# Reading a minibinder's interface with a hemerythrin-like protein

A tyrosine, its broad ring tipped with a hydroxyl, stands on a helix at the site we are considering. It belongs to our target, a hemerythrin-like domain-containing protein from Bacillaceae.

Target sequence: MNFNSPCSGAFGDPKEINYSAPLKQLIDEHPSLLAKMAEFNQMVETFEEDNTTDWTKAVNELHDKITTFITELEPHSNREEDVLFEMMVKYIGRDGGPIAVMEYEHSTAKLNLKQFMDKVSVIKEENKEVSKEEAFSLFHHLKIVYITLTDHFMKEENILFPMAEQMLSDEEKQELIIQFEKIK

Starting minibinder, 89 residues: SFLMRLFRRVRDALKRAADKVPDEVFEPFGYTKESFKKLLDKKVRSATPGNAKRTIKVFKKFIQYLSNAAPDEELARLYKELEEEEKKL

Modelled complex:
């Protein structure tokens, strides 16, 4: 057993862990989600900076991107919430620790995604034009999602997934595989 | 039983070790010192023969975590005792 420096993660260097299949699966799903978030965040920044932005068109383009992002995000987050976090609660508790942080961040991101999608759905149904003020309010939801989930993935890879790899039994890791296959 | 007394000794030692490290040790995990200590108490209260192996694993990892932040001879001895009890299960 090798000790890491105090500035390393508590359960070893995350880059040196040979992750079992289910944890590797979750880690391998992050790059595509990060790329989609980087894309819609860049779109928001570009729209905000361009004095000629057509706000209705911008919001509709973002709606398409966010729809695709949610489709990819939901099975990933459900695997974590319904299976991984519930297993880890047995080890490290739900309240006042990493699981509480993870669940709060999931809730924050999902709330802001829902707010964006619901508001844009009403705009589209009513054929309304979008003012600059309305667009910036909608963009704010997406900025919160970007910041929250980018930081969230970093905490998972540096803290939670190392804990899970080292604490969960081989039987529990096999159960992760089985249950992840049921969540699409 | 000897195992239940060991868990209480480990809990108490981990509480003492937690007081010796900066709050920042717990911040990345979302714990405060208080919430970490409450988790330790809950683990002792909920320990049964049926979950003893899981309880040992949790305490061993918490010892490793705090020992990485600040070496502690009492925690090192308790780690070895937990390993010996784990082998019996």
């Amino acid at each position: 057993m090798n000790f890491n420096s105090p500035c390393s993660g508590a359960f070893g260097d995350p880059k040196e862990i040979n992750y079992s299949a289910p944890l590797k699966q979750l880690i391998d799903e992050h790059p595509s989600l990060l790329a989609k978030m980087a894309e819609f965040n860049q779109m928001v920044e570009t729209f905000e900076e361009d004095n000629t932005t057509d706000w209705t068109k911008a919001v509709n383009e973002l709606h398409d991107k966010i729809t695709t992002f949610i489709t990819e995000l939901e099975p990933h987050s459900n695997r974590e919430e319904d299976v991984l976090f519930e297993m880890m609660v047995k080890y490290i508790g739900r309240d006042g620790g990493p699981i509480a942080v993870m669940e709060y961040e999931h809730s924050t991101a999902k709330l802001n995604l829902k707010q964006f999608m619901d508001k844009v759905s009403v705009i589209k149904e009513e054929n309304k034009e979008v003012s600059k003020e309305e667009a910036f309010s909608l963009f704010h939801h997406l900025k919160i999602v970007y910041i929250t989930l980018t930081d969230h993935f970093m905490k998972e890879e540096n803290i939670l997934f190392p804990m899970a790899e080292q604490m969960l039994s081989d039987e529990e890791k096999q159960e992760l595989i089985i249950q992840f296959e049921k969540i699409k | 039983s000897f195992l239940m007394r060991l868990f209480r000794r480990v809990r108490d030692a981990l509480k003492r070790a937690a007081d010796k490290v900066p709050d920042e040790v717990f911040e990345p995990f979302g714990y405060t010192k208080e919430s970490f200590k409450k988790l330790l108490d809950k683990k002792v209260r909920s320990a049964t023969p049926g979950n003893a192996k899981r309880t040992i694993k949790v305490f061993k990892k918490f010892i490793q975590y705090l020992s990485n932040a600040a070496p502690d001879e009492e925690l090192a001895r308790l780690y070895k005792e937990l390993e010996e009890e784990e082998k019996k299960l």

Every structure and binding effect here is inferred by computation, not observed. Each step compares a variant with the parent sequence, the best design up to that point.

## 1. Q64K

True or false: Q64K makes little difference to binding? False; predicted binding deteriorates, and we keep the starting sequence. The change adds a positive charge to binder helix 4, but neither design docks reliably, so contacts cannot tell us why.

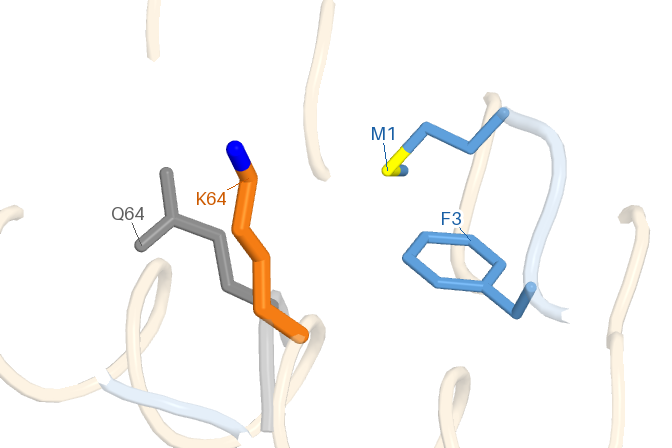
Q64K near target M1 and F3, with the old side chain gray, the new one orange and target residues blue. Throughout, dashed lines are the polar contacts of just the one model drawn; only those that persist from model to model count as bonds in the text.

## 2. K61W

Would you call K61W a gain, a loss or neutral? A large predicted gain, and it becomes the parent sequence. The binder now has a credible position on the target. From helix 4, the tryptophan lies against target F11, M163, Q166 and M167 and hydrogen-bonds to Q166. A broad indole probably suits this methionine-rich surface much better than a flexible, charged lysine does.

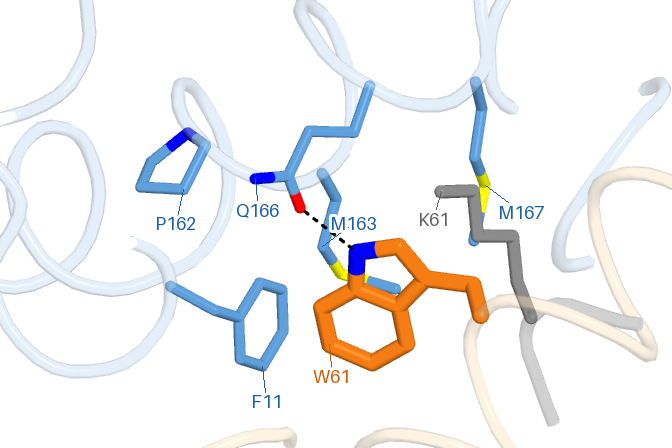
K61W with target F11, P162, M163, Q166 and M167.

## 3. S67Y

Is S67Y worth pursuing? Not for binding in this background; the prediction hardly moves. Neither serine nor tyrosine keeps in touch with the target from this helix 4 position.

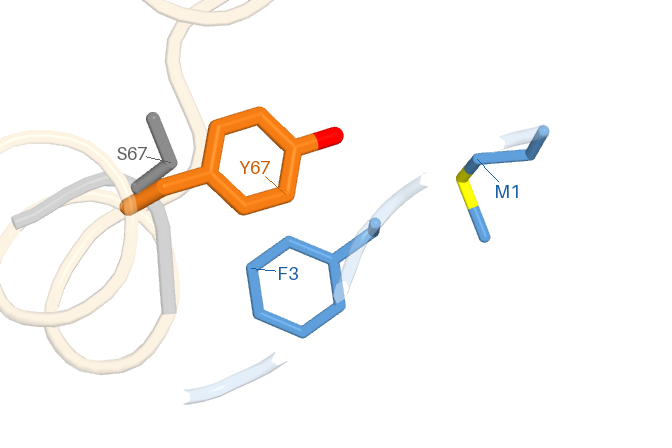
S67Y with target M1 and F3.

## 4. P28M

True or false: P28M leaves binding much as it is? True, as modelled. Methionine in helix 2 meets target I159 just as proline does, while binder F29 lets go of target M163. The parent sequence stays.

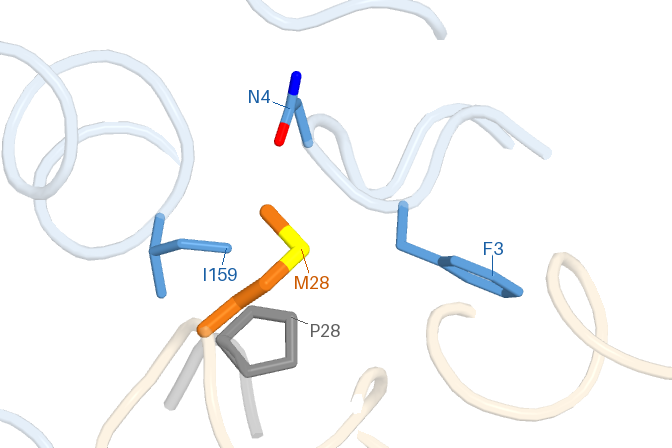
P28M with target F3, N4 and I159.

## 5. S35Y+S67M+E83W

Gain, loss or neutral for S35Y+S67M+E83W? A predicted loss. In helix 3, Y35 retains serine's hydrogen bond to the target G96 backbone and also reaches target D95. Binder M67 finds target F3, binder K43 leans on target Y91, and helix 5 position 83 remains unengaged. These added contacts do not explain the loss, and we cannot blame any single change.

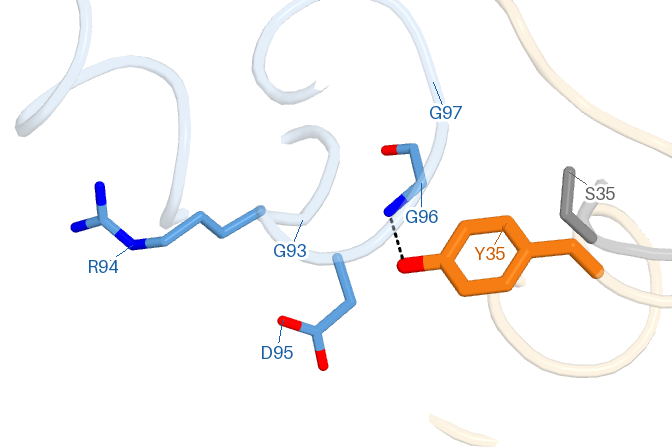
S35Y with the target stretch from G93 to G97.

## 6. F29M+Y31E+D72L

Should we pursue F29M+Y31E+D72L? No, it is predicted to bind worse. In helix 2, M29 keeps target P98 but gives up I159 and M163. In the following loop, E31 trades tyrosine's hydrogen bond to the target I92 backbone for one to G97, and no longer covers G96 or P98. Binder loop position 72 makes no lasting contact either way.

Binder Y65 gains target I159, but helix 3 loses links to target K90, I92 and G96. Removing aromatic cover may be the cost, although the changes are not separated.

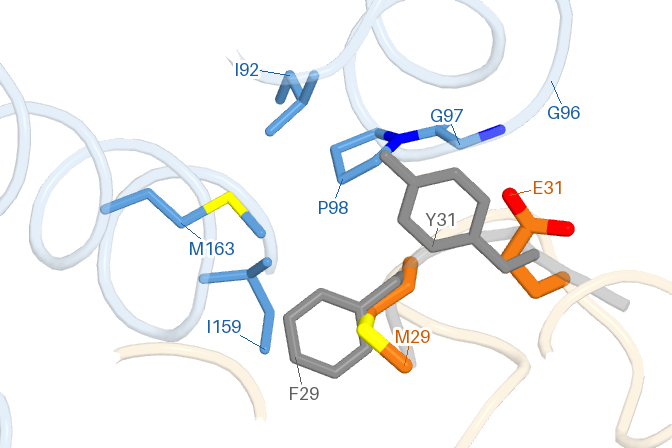
F29M+Y31E with target I92, G96, G97, P98, I159 and M163.

## 7. L39F

True or false: L39F scarcely affects binding? False; predicted binding improves, and we carry it forward. This helix 3 position still rests on target I92, but the binder shifts. Its V58 reaches target M167, while its Y31 and S35 give up hydrogen bonds to the target backbone. Better nonpolar packing plausibly outweighs those bonds.

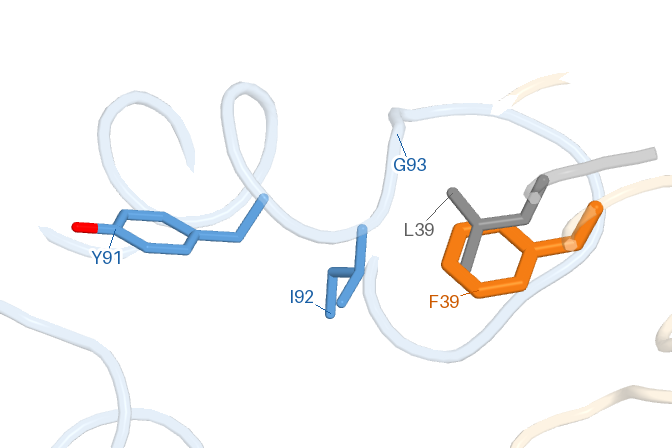
L39F with target Y91, I92 and G93.

## 8. V58I

How would you label V58I: gain, loss or neutral? A computed loss. Both side chains reach from helix 4 to target Y91 and M167, and binder P28 now also meets target K155. The contacts show no obvious penalty; perhaps the space fits valine too closely to welcome another carbon.

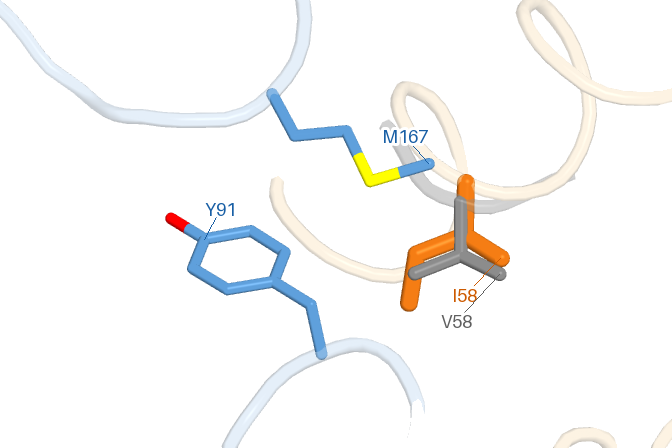
V58I with target Y91 and M167.

## 9. Q64M

Does Q64M deserve to be kept? Not for binding, which is predicted to stay level. Methionine in helix 4 retains glutamine's contact with target F11 and adds C7, to no evident benefit.

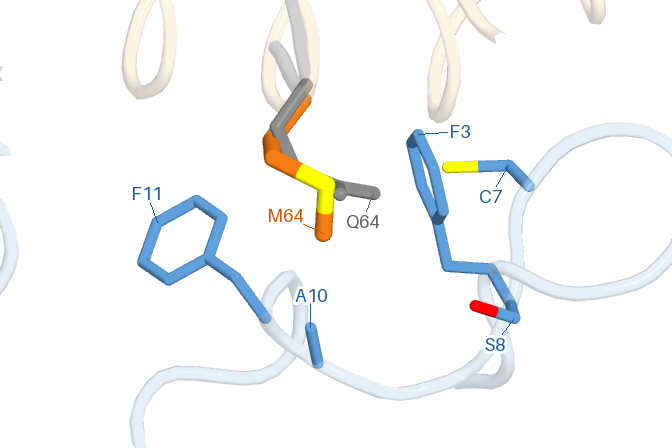
Q64M with target F3, C7, S8, A10 and F11.

## 10. N68S

True or false: N68S binds much like the parent sequence? True, by prediction. On helix 4, asparagine rests against target P6, whereas serine hydrogen-bonds to that residue's backbone and touches target C7. Binder P28 also picks up target K155. The exchange looks roughly even.

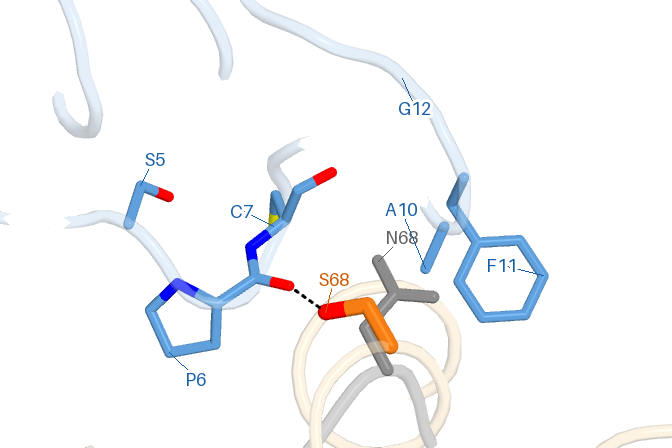
N68S with target residues including P6, C7 and F11.

## 11. S35V

Is S35V a gain, a loss or neutral? Neutral, as computed. Valine settles against target G96, which serine only grazes in this parent sequence. Glycine may simply offer too little surface to reward it.

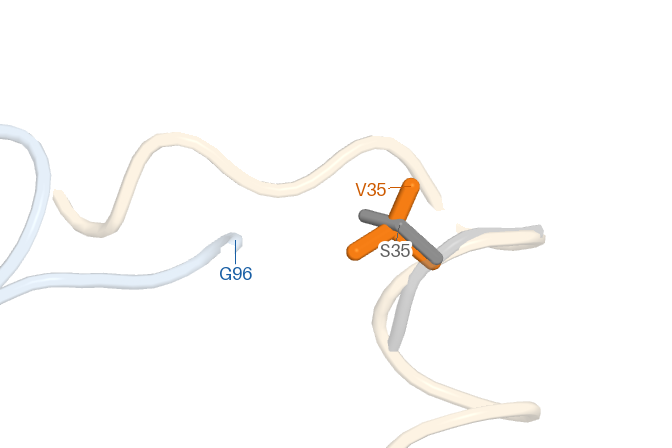
S35V with target G96.

## 12. P28M+F29A+S67Y

Is P28M+F29A+S67Y worth taking further? Yes, it is predicted to bind better and becomes the parent sequence. Binder M28 extends beyond target I159 to M154 and K155. The small A29 keeps target I159 but releases P98 and M163, and binder Y67 just brushes target N4. The binder repositions, bringing its W61 and Y65 onto target I159.

Recall that P28M and S67Y are each neutral in an earlier background. Removing the ring at 29 may let its neighbours settle in, but no variant isolates that effect, so the credit belongs to the combination.

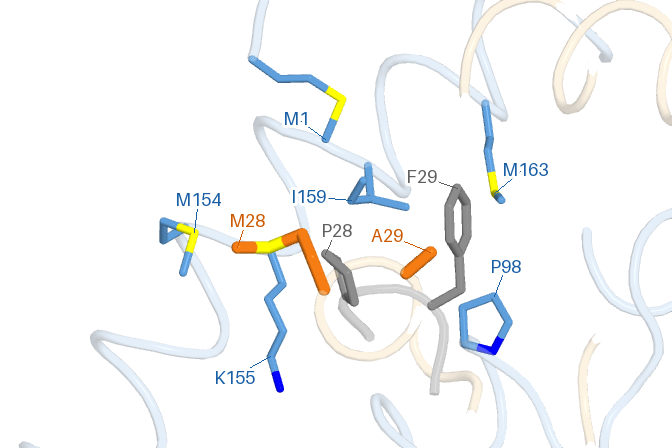
P28M+F29A with target P98, M154, K155, I159 and M163.

## 13. V58N

True or false: V58N matters little for binding? False; predicted binding deteriorates sharply. Asparagine stays against target Y91 and hydrogen-bonds to its backbone, but loses target M167. Binder A29 and W61 both leave target I159, although binder F62 gains target I92 and binder Y67 gains target F11. Taking an amide out of water probably costs more than the new bond repays. Alongside V58I, this suggests a need for something both compact and nonpolar.

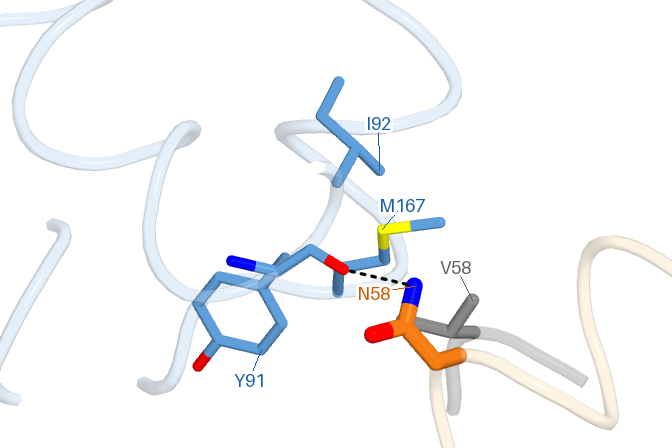
V58N with target Y91, I92 and M167.

## 14. Q64K

On the present parent sequence, is Q64K a gain, a loss or neutral? Neutral in the prediction. Lysine keeps target F11 and exchanges F3 for C7 and A10. Compare step 1: the same change can fare differently in a different background.

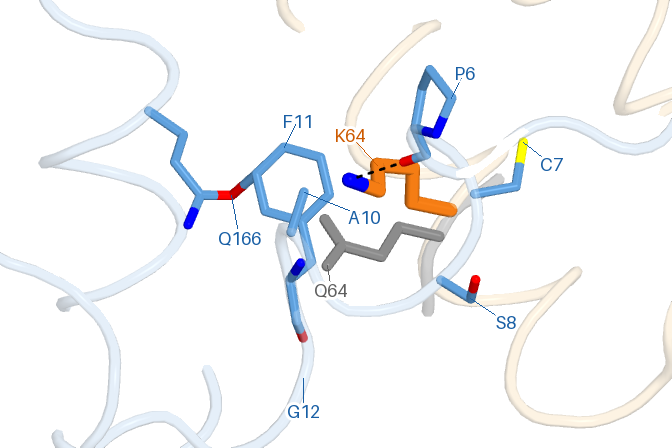
Q64K with target residues including C7, A10 and F11.

## 15. I63M

Is there reason to pursue I63M? Not for binding; it is expected to stay about the same. Although this position lies on helix 4, neither side chain engages the target consistently.

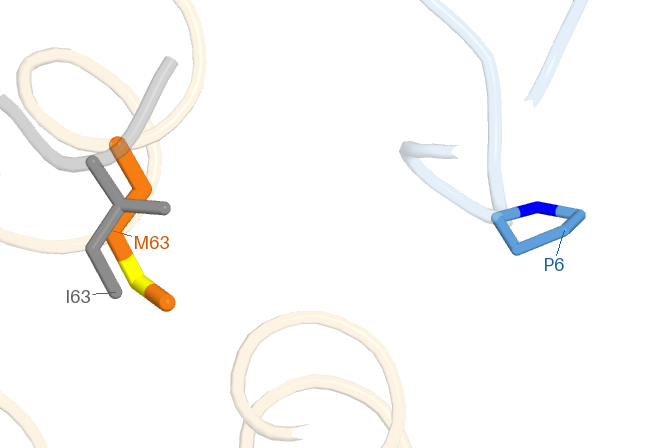
I63M with target P6.

## 16. G30N

True or false: G30N hardly alters binding? False; modelled binding weakens. The binder's loop glycine skims target G96, G97, P98 and V101. Asparagine presses on P98, V101 and K155 and hydrogen-bonds to that lysine, but binder A29 loses target I159. The loop may need glycine's small size or backbone freedom.

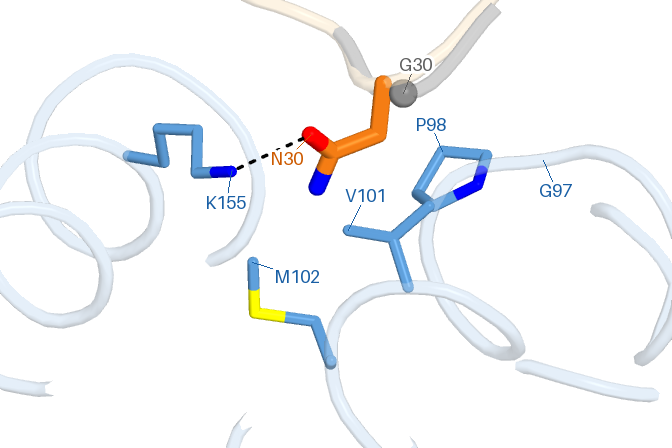
G30N with target G97, P98, V101, M102 and K155.

## 17. A29R+W61F+N68K

Which label fits A29R+W61F+N68K: gain, loss or neutral? A large predicted loss. Binder R29 drops away from target I159. Binder F61 keeps target M163, Q166 and M167 and adds F11, but loses I159 and, lacking the indole NH, the hydrogen bond to Q166. Binder position 68 merely moves its faint contact from target M1 and F3 to G12 and D13.

As the binder shifts, its K43 bonds to the target K90 backbone, but its M28 leaves target M154 and its Y65 leaves target I159. Disrupted packing around I159 is a likely cause, though we cannot assign it to one change.

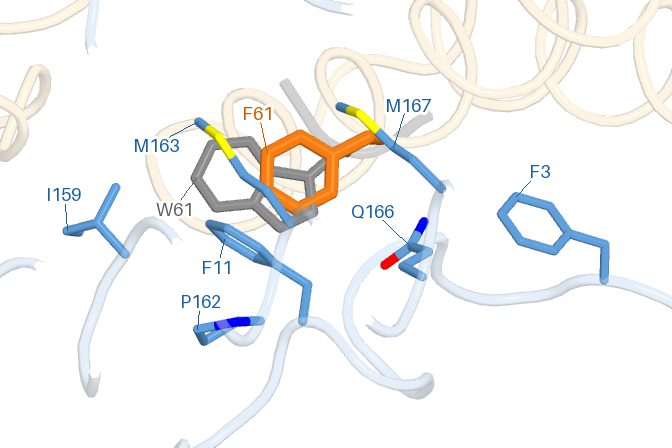
W61F with target F11, I159, M163, Q166 and M167.

## 18. Q64P

Would you pursue Q64P? Not for binding; the prediction is essentially unchanged. Proline keeps target F11 and swaps F3 for P6. The binder moves, placing its I63 on target F11 and its Y67 on target A10 and F11, while its W61 loses the hydrogen bond to target Q166. The new packing may offset that loss and proline's usual strain on a helix.

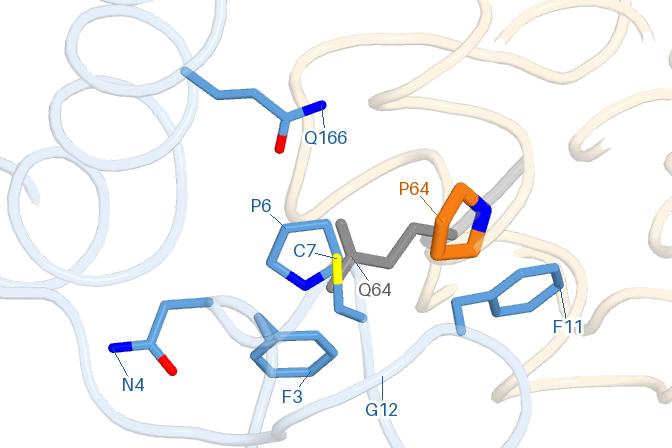
Q64P with target residues including F3, P6, F11 and Q166.

## What does this target want?

The best design overall comes from step 12 and carries P28M+F29A+L39F+K61W+S67Y. It is predicted to bind far better than the start, with a confidently modelled interface.

Final sequence: SFLMRLFRRVRDALKRAADKVPDEVFEMAGYTKESFKKFLDKKVRSATPGNAKRTIKVFKWFIQYLYNAAPDEELARLYKELEEEEKKL

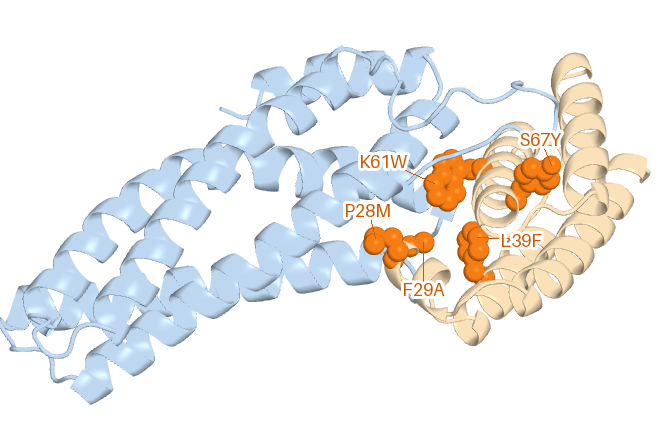
The final complex, with the target pale blue, the binder pale orange and side chains that differ from the start as orange spheres.

The predictions favor, above all, tryptophan at binder position 61, spread across target I159, M163, Q166 and M167. They favor compact, nonpolar valine at 58 against target Y91 and M167, and phenylalanine at 39 on target I92. Methionine at 28 and alanine at 29, introduced together with Y67, join binder Y65 around target I159. The binder's loop does well with glycine at 30 and tyrosine at 31, whose ring covers target G96 to P98.

They discourage extra bulk or polarity at 58, asparagine at 30, and the combinations that put charge at 29 or 31 while trimming aromatic side chains. Once the binder is docked, single changes at 63, 64, 67 and 68 offer little, even when they reach the target's N-terminal loop. What the predictions seem to reward is well-fitted nonpolar packing; an extra contact or hydrogen bond is not enough by itself.